# Shaping a nanobody against an acyl carrier protein

The target is an acyl carrier protein from Actinomycetes: MPVADRLHSVFVTALELVPDDDVEHLQHRDHPRWDSLGHLALVVAIEDEFEVELTSDQLIGISSFAAALSTLRELGVRD

The starting nanobody, numbered sequentially along its chain: EVQLVESGGGVVQPGGSLRLSCVASRITYPLKLMAWYRQTPGNQRDWLATILSNGFKAYADSVKGRFTVSRDNAKNTVYLQMNSLRPEDTALYYCRDAQHDYWGQGTLVTVSS

All structures here are computed models, and the binding outcomes drawn from them are predictions rather than measurements.

## The surface facing target Leu40

Problem: The first candidate has proline in place of Leu33, arginine in place of Thr50 and phenylalanine in place of Leu52. All three original residues rest on target Leu40, and Leu33 also meets target Ala41 and Val44. How does it compare with the start?

Solution: It ranks lower, and the starting design remains the current lead. No reliable binding arrangement emerges. Extra bulk and charge may suit this nonpolar patch poorly, or proline may disturb the backbone.

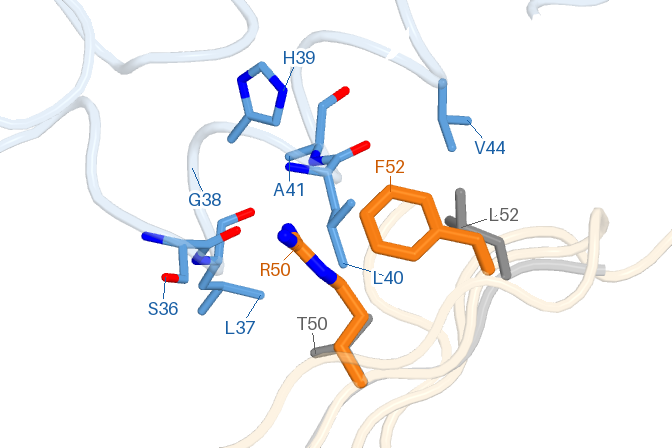
Phenylalanine in place of Leu52 and arginine in place of Thr50 are overlaid on the earlier pose near target Leu37, Leu40 and Val44, with old side chains gray, new ones orange and target residues blue. Dashes in these pictures mark polar contacts in a single prediction; the text counts only contacts that most of the models share.

Problem: Now take isoleucine in place of Leu52, tyrosine in place of Phe56 and methionine in place of Ala98. Leu52 touches target Leu40, Phe56 covers target Leu40, Leu59 and Ile60, and Ala98 has no lasting partner. What happens?

Solution: Predicted affinity increases, and this becomes the current lead. Ile52 adds target Val44, Tyr56 keeps the old ring's partners, and Met98 reaches target Leu37. Binder Thr50 and Ala58 also pick up target Leu37 and Ser36, respectively. Broader nonpolar coverage probably helps, though no single mutation can claim the credit.

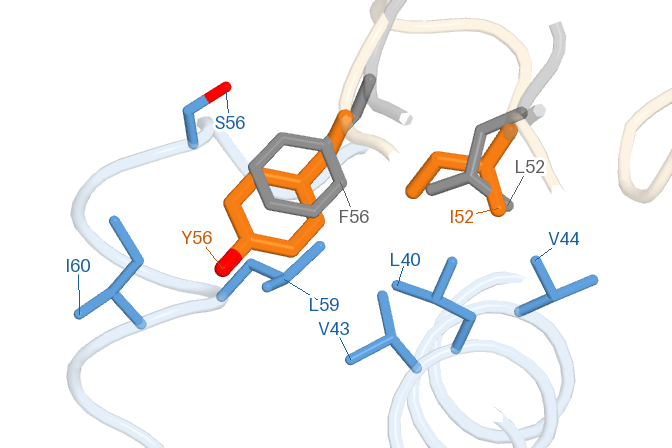
Tyrosine in place of Phe56 and isoleucine in place of Leu52 appear with target Leu40, Val44, Leu59 and Ile60.

Problem: Leu33 lies against target Leu40, Ala41 and Val44, Tyr56 against target Leu40, Leu59 and Ile60, and Ala58 against target Ser36 and Leu40. What about glutamate in place of Leu33, tryptophan in place of Tyr56 and serine in place of Ala58?

Solution: The candidate ranks far lower and finds no convincing placement. Burying glutamate's charge against nonpolar side chains is one plausible cost.

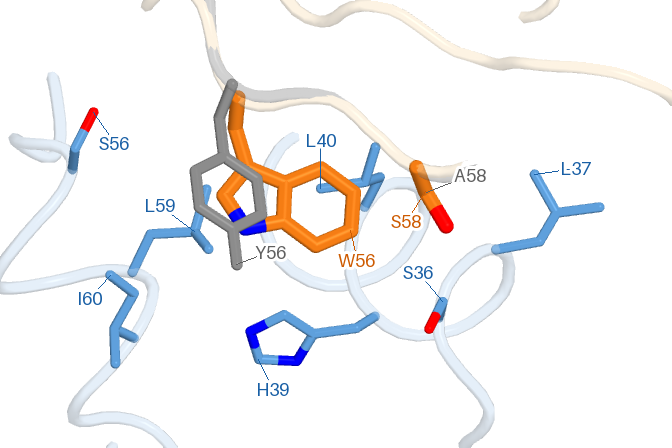
Tryptophan in place of Tyr56 and serine in place of Ala58 are overlaid on the earlier pose near target Ser36, Leu40 and Ile60.

Problem: At those same contacts, suppose we have glycine in place of Leu33, histidine in place of Tyr56 and leucine in place of Ala58. Which way does the ranking move?

Solution: It falls steeply, with the modelled complex again uncertain. Glycine removes a packing side chain, histidine offers a smaller, more polar ring, and leucine needs more room. Any of these could contribute.

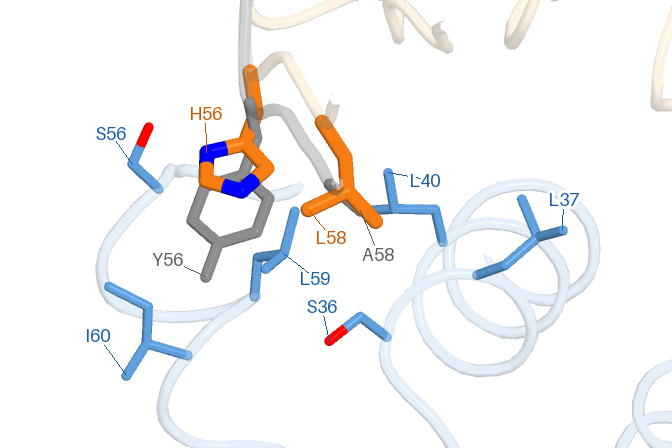
Histidine in place of Tyr56 and leucine in place of Ala58 appear with target Ser36, Leu40 and Ile60.

Problem: Binder Thr50 sits against target Leu37 and Leu40. What does asparagine in place of Thr50 do?

Solution: It is predicted to weaken binding greatly, and no dependable pose is found. Asparagine's amide probably fits poorly between leucine side chains, which offer it no hydrogen bonds.

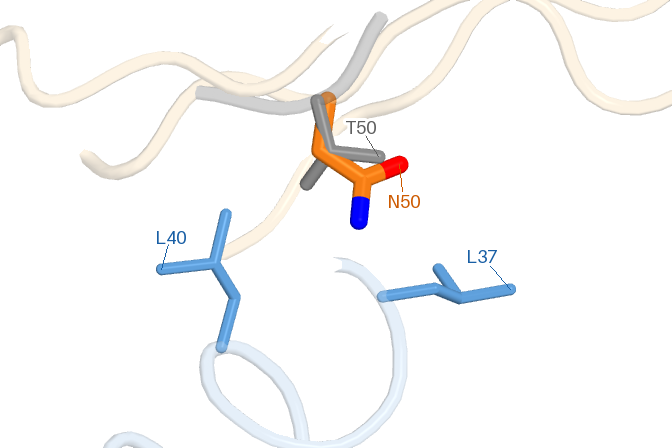
Asparagine in place of Thr50 is shown beside target Leu37 and Leu40.

Problem: And alanine in place of Thr50, facing the same target leucines?

Solution: This candidate outperforms the current lead in silico and replaces it. Ala50 only grazes the leucines, and binder Lys32 stops packing against target Val44, so added contact cannot explain the gain. Given the asparagine result, a small side chain with no polar group to bury seems to suit this spot.

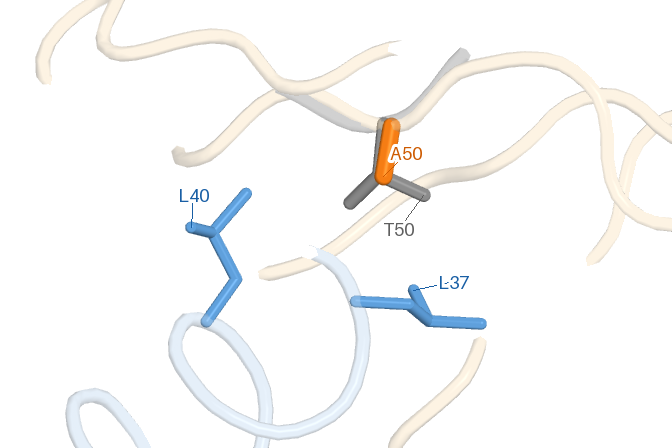
Alanine in place of Thr50 is shown beside target Leu37 and Leu40.

## Around target Val44 and Asp48

Problem: Gln99 in CDR3 leans on target Val44 and hydrogen-bonds to target Asp48. How does isoleucine in place of Gln99 fare?

Solution: Predicted affinity is about unchanged, so the current lead stays. Ile99 keeps target Val44 but gives up the hydrogen bond. Binder Lys32 gains packing against target Val44 and Asp48 while losing its salt bridge to target Glu47, and binder Leu33 leaves Val44. These changes may roughly cancel.

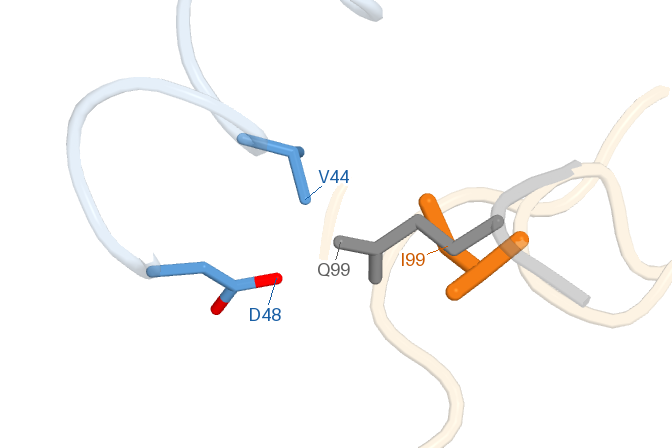
Isoleucine in place of Gln99 appears with target Val44 and Asp48.

Problem: Consider tyrosine in place of Ile52, serine in place of Lys57 and proline in place of Gln99. Ile52 contacts target Leu40 and Val44, Lys57 brushes target Leu40, and Gln99 meets target Val44 and Asp48. What would you expect?

Solution: Predicted affinity decreases sharply. Tyr52 reaches target Val43, Val44 and Leu59 and hydrogen-bonds to target Glu47, but both it and binder Ala58 lose target Leu40. Ser57 has no stable contact, and Pro99 merely skims Val44. The new contacts perhaps cannot repay the losses at target Leu40 and Asp48.

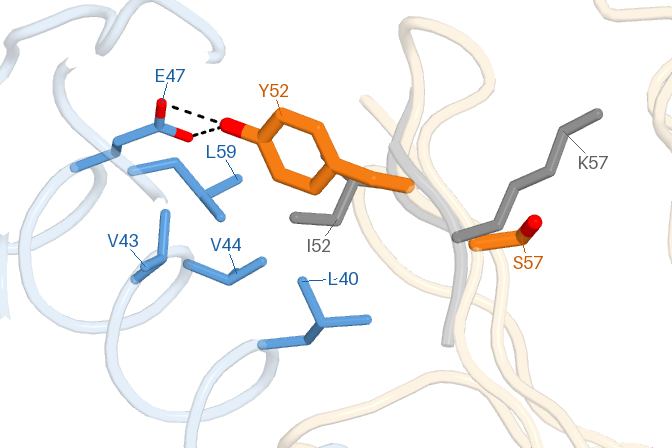
Tyrosine in place of Ile52 and serine in place of Lys57 appear with target Leu40, Val44 and Glu47.

Problem: Lys32 forms salt bridges with target Glu47 and Asp48, while Lys57 and Tyr59 lightly touch target Leu40 and Ser36, respectively. What follows from tryptophan in place of Lys32, leucine in place of Lys57 and lysine in place of Tyr59?

Solution: The candidate underperforms by a wide margin in silico, with no trustworthy pose. Removing the positive charge opposite the target's acidic pair is a likely cause, though it is not tested alone.

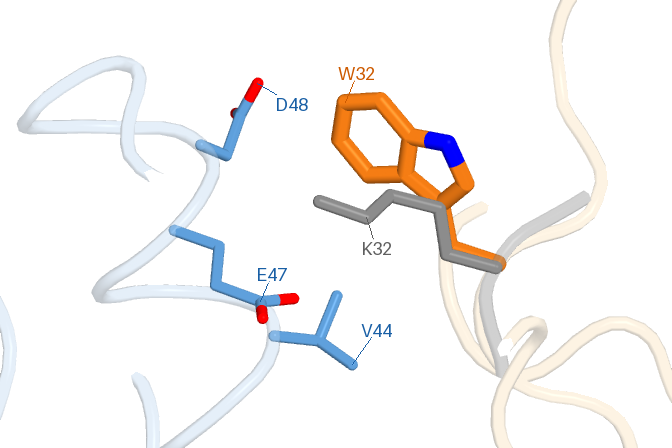
Tryptophan in place of Lys32 is drawn with target Val44, Glu47 and Asp48.

Problem: Take arginine in place of Ser53, proline in place of Lys57 and isoleucine in place of Gln99. Ser53 has no regular partner, Lys57 grazes target Leu40, and Gln99 contacts target Val44 and Asp48. Where does this rank?

Solution: It ranks higher, and all three mutations enter the current lead. Arg53 makes no lasting contact, Pro57 just brushes Leu40, and Ile99 packs against Val44, with the same shifts at binder Lys32 and Leu33 as before. Since Ile99 alone makes little difference, the gain presumably involves Arg53, Pro57 or the combination. The contacts do not explain it, though proline might stiffen CDR2 and arginine might attract nearby target acids.

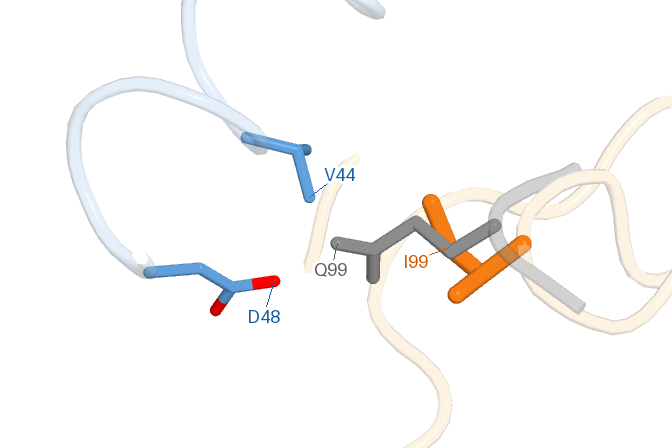
Isoleucine in place of Gln99 is drawn with target Val44 and Asp48.

## Along the binder's CDR2

Problem: Binder Ala58 rests against target Ser36 and Leu40. What does leucine in place of Ala58 do by itself?

Solution: A large drop in affinity is predicted, even though Leu58 keeps both partners and adds target Leu37. The space is probably too tight for it, a reminder that touching more residues need not mean fitting better.

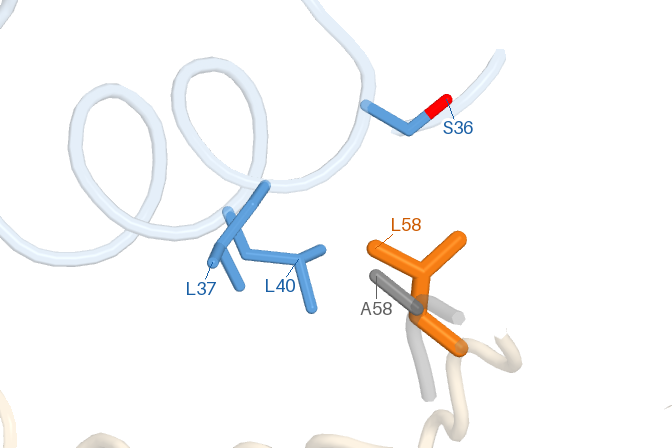
Leucine in place of Ala58 appears with target Ser36, Leu37 and Leu40.

Problem: Ile51 and Pro57 skim target Leu40, and binder Asn54 hydrogen-bonds to the backbone of target Leu54. What about phenylalanine in place of Ile51, aspartate in place of Asn54 and glutamine in place of Pro57?

Solution: This ranks far lower. Phe51 and Gln57 hold no steady contact, and Asp54 sits near the like charge of target Glu53. Binder Arg53 gains salt bridges to target Glu47 and Glu53, while Lys32 loses its packing. Charge repulsion or an altered loop shape could outweigh the new bridges.

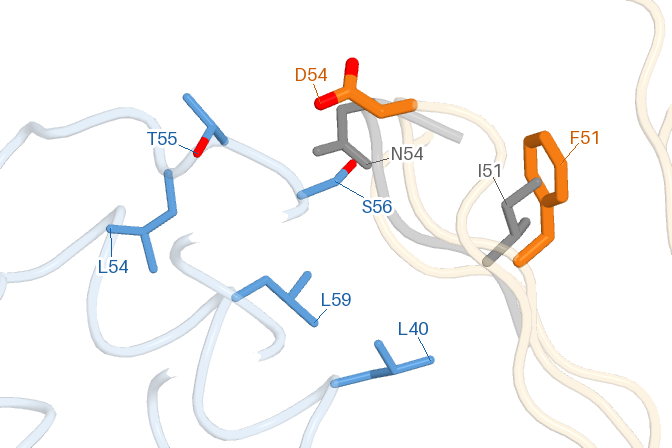
Aspartate in place of Asn54 and phenylalanine in place of Ile51 appear with target Leu40, Leu54 and Ser56.

Problem: This candidate has asparagine in place of Leu33, leucine in place of Ile52 and glycine in place of Ala58. The old residues share target Leu40 and also touch target Ala41, Val44 and Ser36, respectively. How does it do?

Solution: It underperforms the current lead in silico. Asn33 meets only target Val44, Leu52 only target Leu40, and Gly58 makes faint contact. Binder Lys32 loses its packing and its bridge to target Asp48. Thinner nonpolar coverage probably costs more than new contacts elsewhere return, such as binder Trp47 on target Ala41.

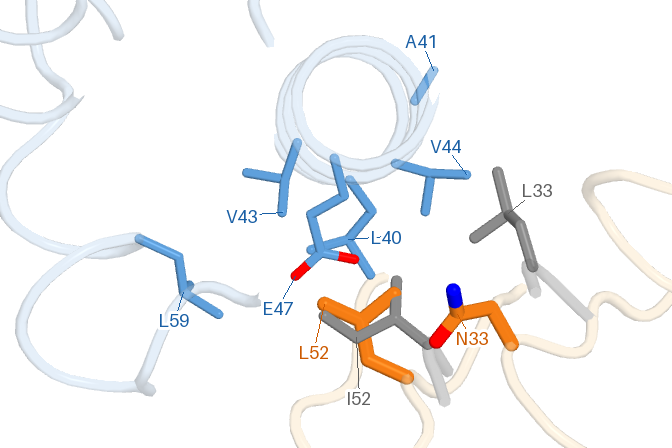
Leucine in place of Ile52 and asparagine in place of Leu33 appear with target Leu40, Ala41 and Val44.

Problem: Ile52 touches target Leu40 and Val44, Asn54 bonds to the target backbone, and Tyr56 covers target Leu40, Leu59 and Ile60. What happens with methionine in place of Ile52, tyrosine in place of Asn54 and tryptophan in place of Tyr56?

Solution: The set is predicted to weaken binding markedly. Met52 adds target Val43 and Leu59, and Trp56 adds target Ser56, but Tyr54 only brushes the surface and lacks the backbone hydrogen bond. That loss, or crowding from the larger rings, may be responsible.

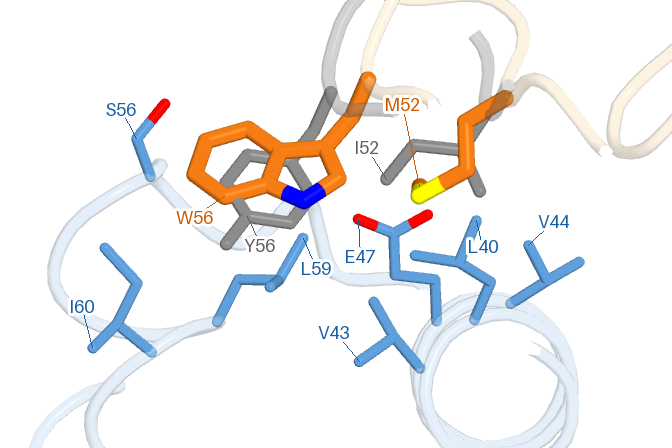
Methionine in place of Ile52 and tryptophan in place of Tyr56 appear with target Leu40, Val43, Ser56 and Leu59.

Problem: Binder Ile51 makes only glancing contact with target Leu40. What is the effect of phenylalanine in place of Ile51 alone?

Solution: The candidate ranks far lower. Phe51 still only grazes Leu40, while binder Arg53 gains a bridge to target Glu53 and Lys32 loses packing against target Asp48. These shifts hardly explain so large a fall. Position 51 may instead support CDR2 from within, where a ring could distort it.

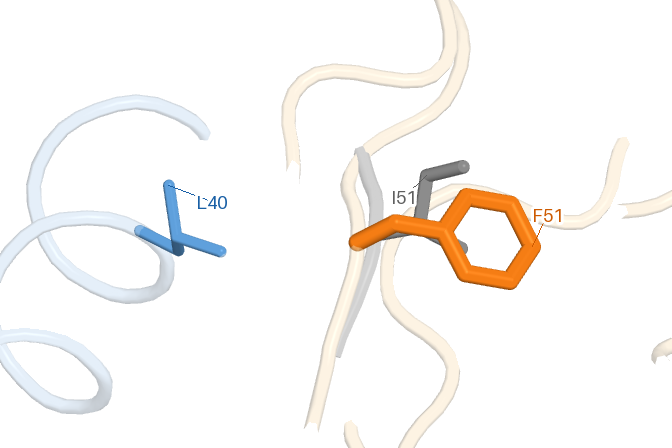
Phenylalanine in place of Ile51 is shown with target Leu40.

## Opposite the target helix from Ser36 to Val44

Problem: Leu33 contacts target Leu40 and Ala41, Ala50 grazes target Leu37 and Leu40, and Tyr56 spans target Leu40, Leu59 and Ile60. How about valine in place of Leu33, leucine in place of Ala50 and leucine in place of Tyr56?

Solution: Predicted affinity decreases greatly, and no clear complex forms in the model. All the new side chains are nonpolar, so shape seems to matter too. Leu50 may overfill its space, while the other two may cover too little.

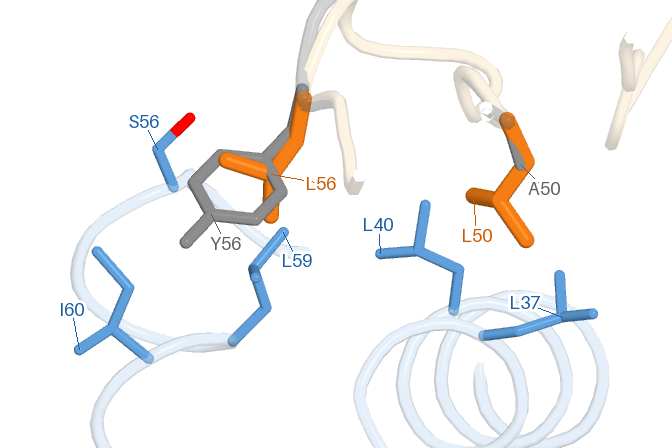
Leucines in place of Tyr56 and Ala50 are overlaid on the earlier pose near target Leu37, Leu40 and Ile60.

Problem: Suppose we have arginine in place of Leu33, serine in place of Ile52 and valine in place of Tyr59. Leu33 and Ile52 together cover target Leu40, Ala41 and Val44, and Tyr59 brushes target Ser36. What is the result?

Solution: It ranks far below the current lead, with no reliable placement. Charged and polar groups probably make poor substitutes for the nonpolar side chains over target Leu40.

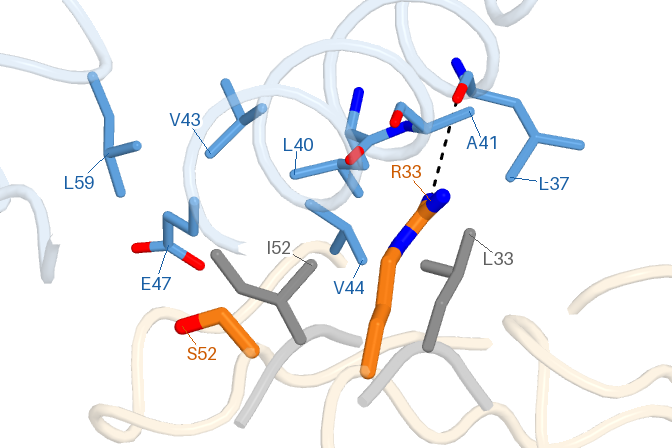
Arginine in place of Leu33 and serine in place of Ile52 appear with target Leu40, Ala41 and Val44.

Problem: Given that light touch on target Ser36, what does aspartate in place of Tyr59 do?

Solution: The ranking is about level, and the current lead is kept. Asp59 also just grazes Ser36, so this position probably lies far enough out to tolerate the charge.

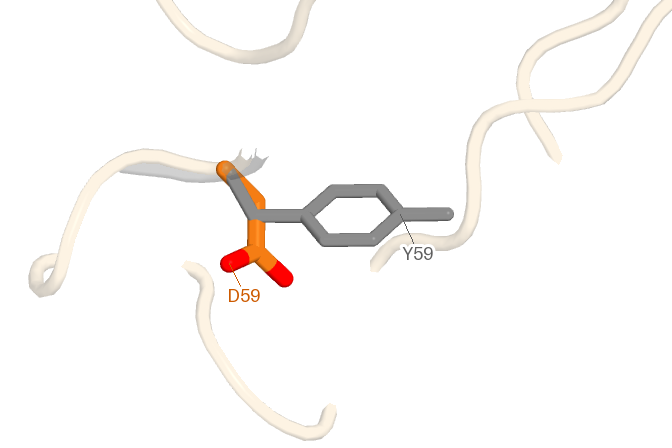
Aspartate in place of Tyr59 is shown, with no target residue near enough to draw.

## The whole interface

The best design ranks far higher than the start and carries Ala50, Ile52, Arg53, Tyr56, Pro57, Met98 and Ile99: EVQLVESGGGVVQPGGSLRLSCVASRITYPLKLMAWYRQTPGNQRDWLAAIIRNGYPAYADSVKGRFTVSRDNAKNTVYLQMNSLRPEDTALYYCRDMIHDYWGQGTLVTVSS

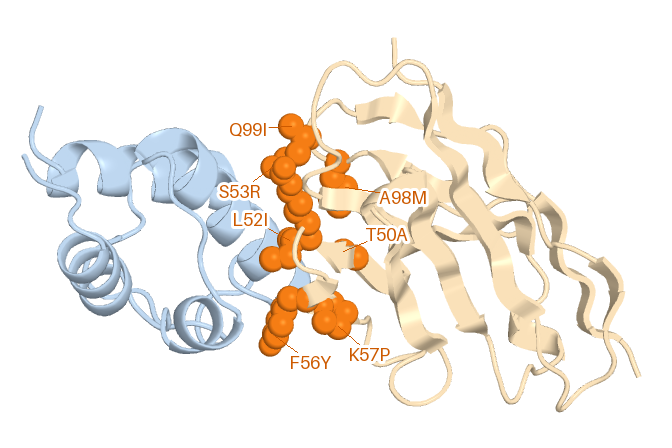
The final complex shows the target in pale blue and the binder in pale orange, with side chains that differ from the start as orange spheres.

The predictions favor a closely fitted nonpolar surface centered on target Leu40. Binder Leu33 and Ile52 supply branched side chains there, and Tyr56 extends an aromatic ring to target Leu59 and Ile60. On either side, binder Trp47 and Met98 cover target Leu37, and Ile99 meets target Val44, although glutamine there does about as well when the two are compared alone.

Small side chains matter too: alanine is the preferred residue among those tried at binder positions 50 and 58. At the edges, the favored design keeps a positive Lys32 opposite target Asp48 and a neutral Asn54 bonded to the target backbone. Arg53 and Pro57 belong to a favorable combination, but their separate roles are unresolved.

The clearest things to avoid, each tested singly, are asparagine at binder position 50, phenylalanine at 51 and leucine at 58. With less certainty, the predictions also disfavor polar or charged residues at 33 and 52, an acid at 54 and loss of the charge at 32. Larger side chains that simply reach more of this target often belong to candidates that rank lower.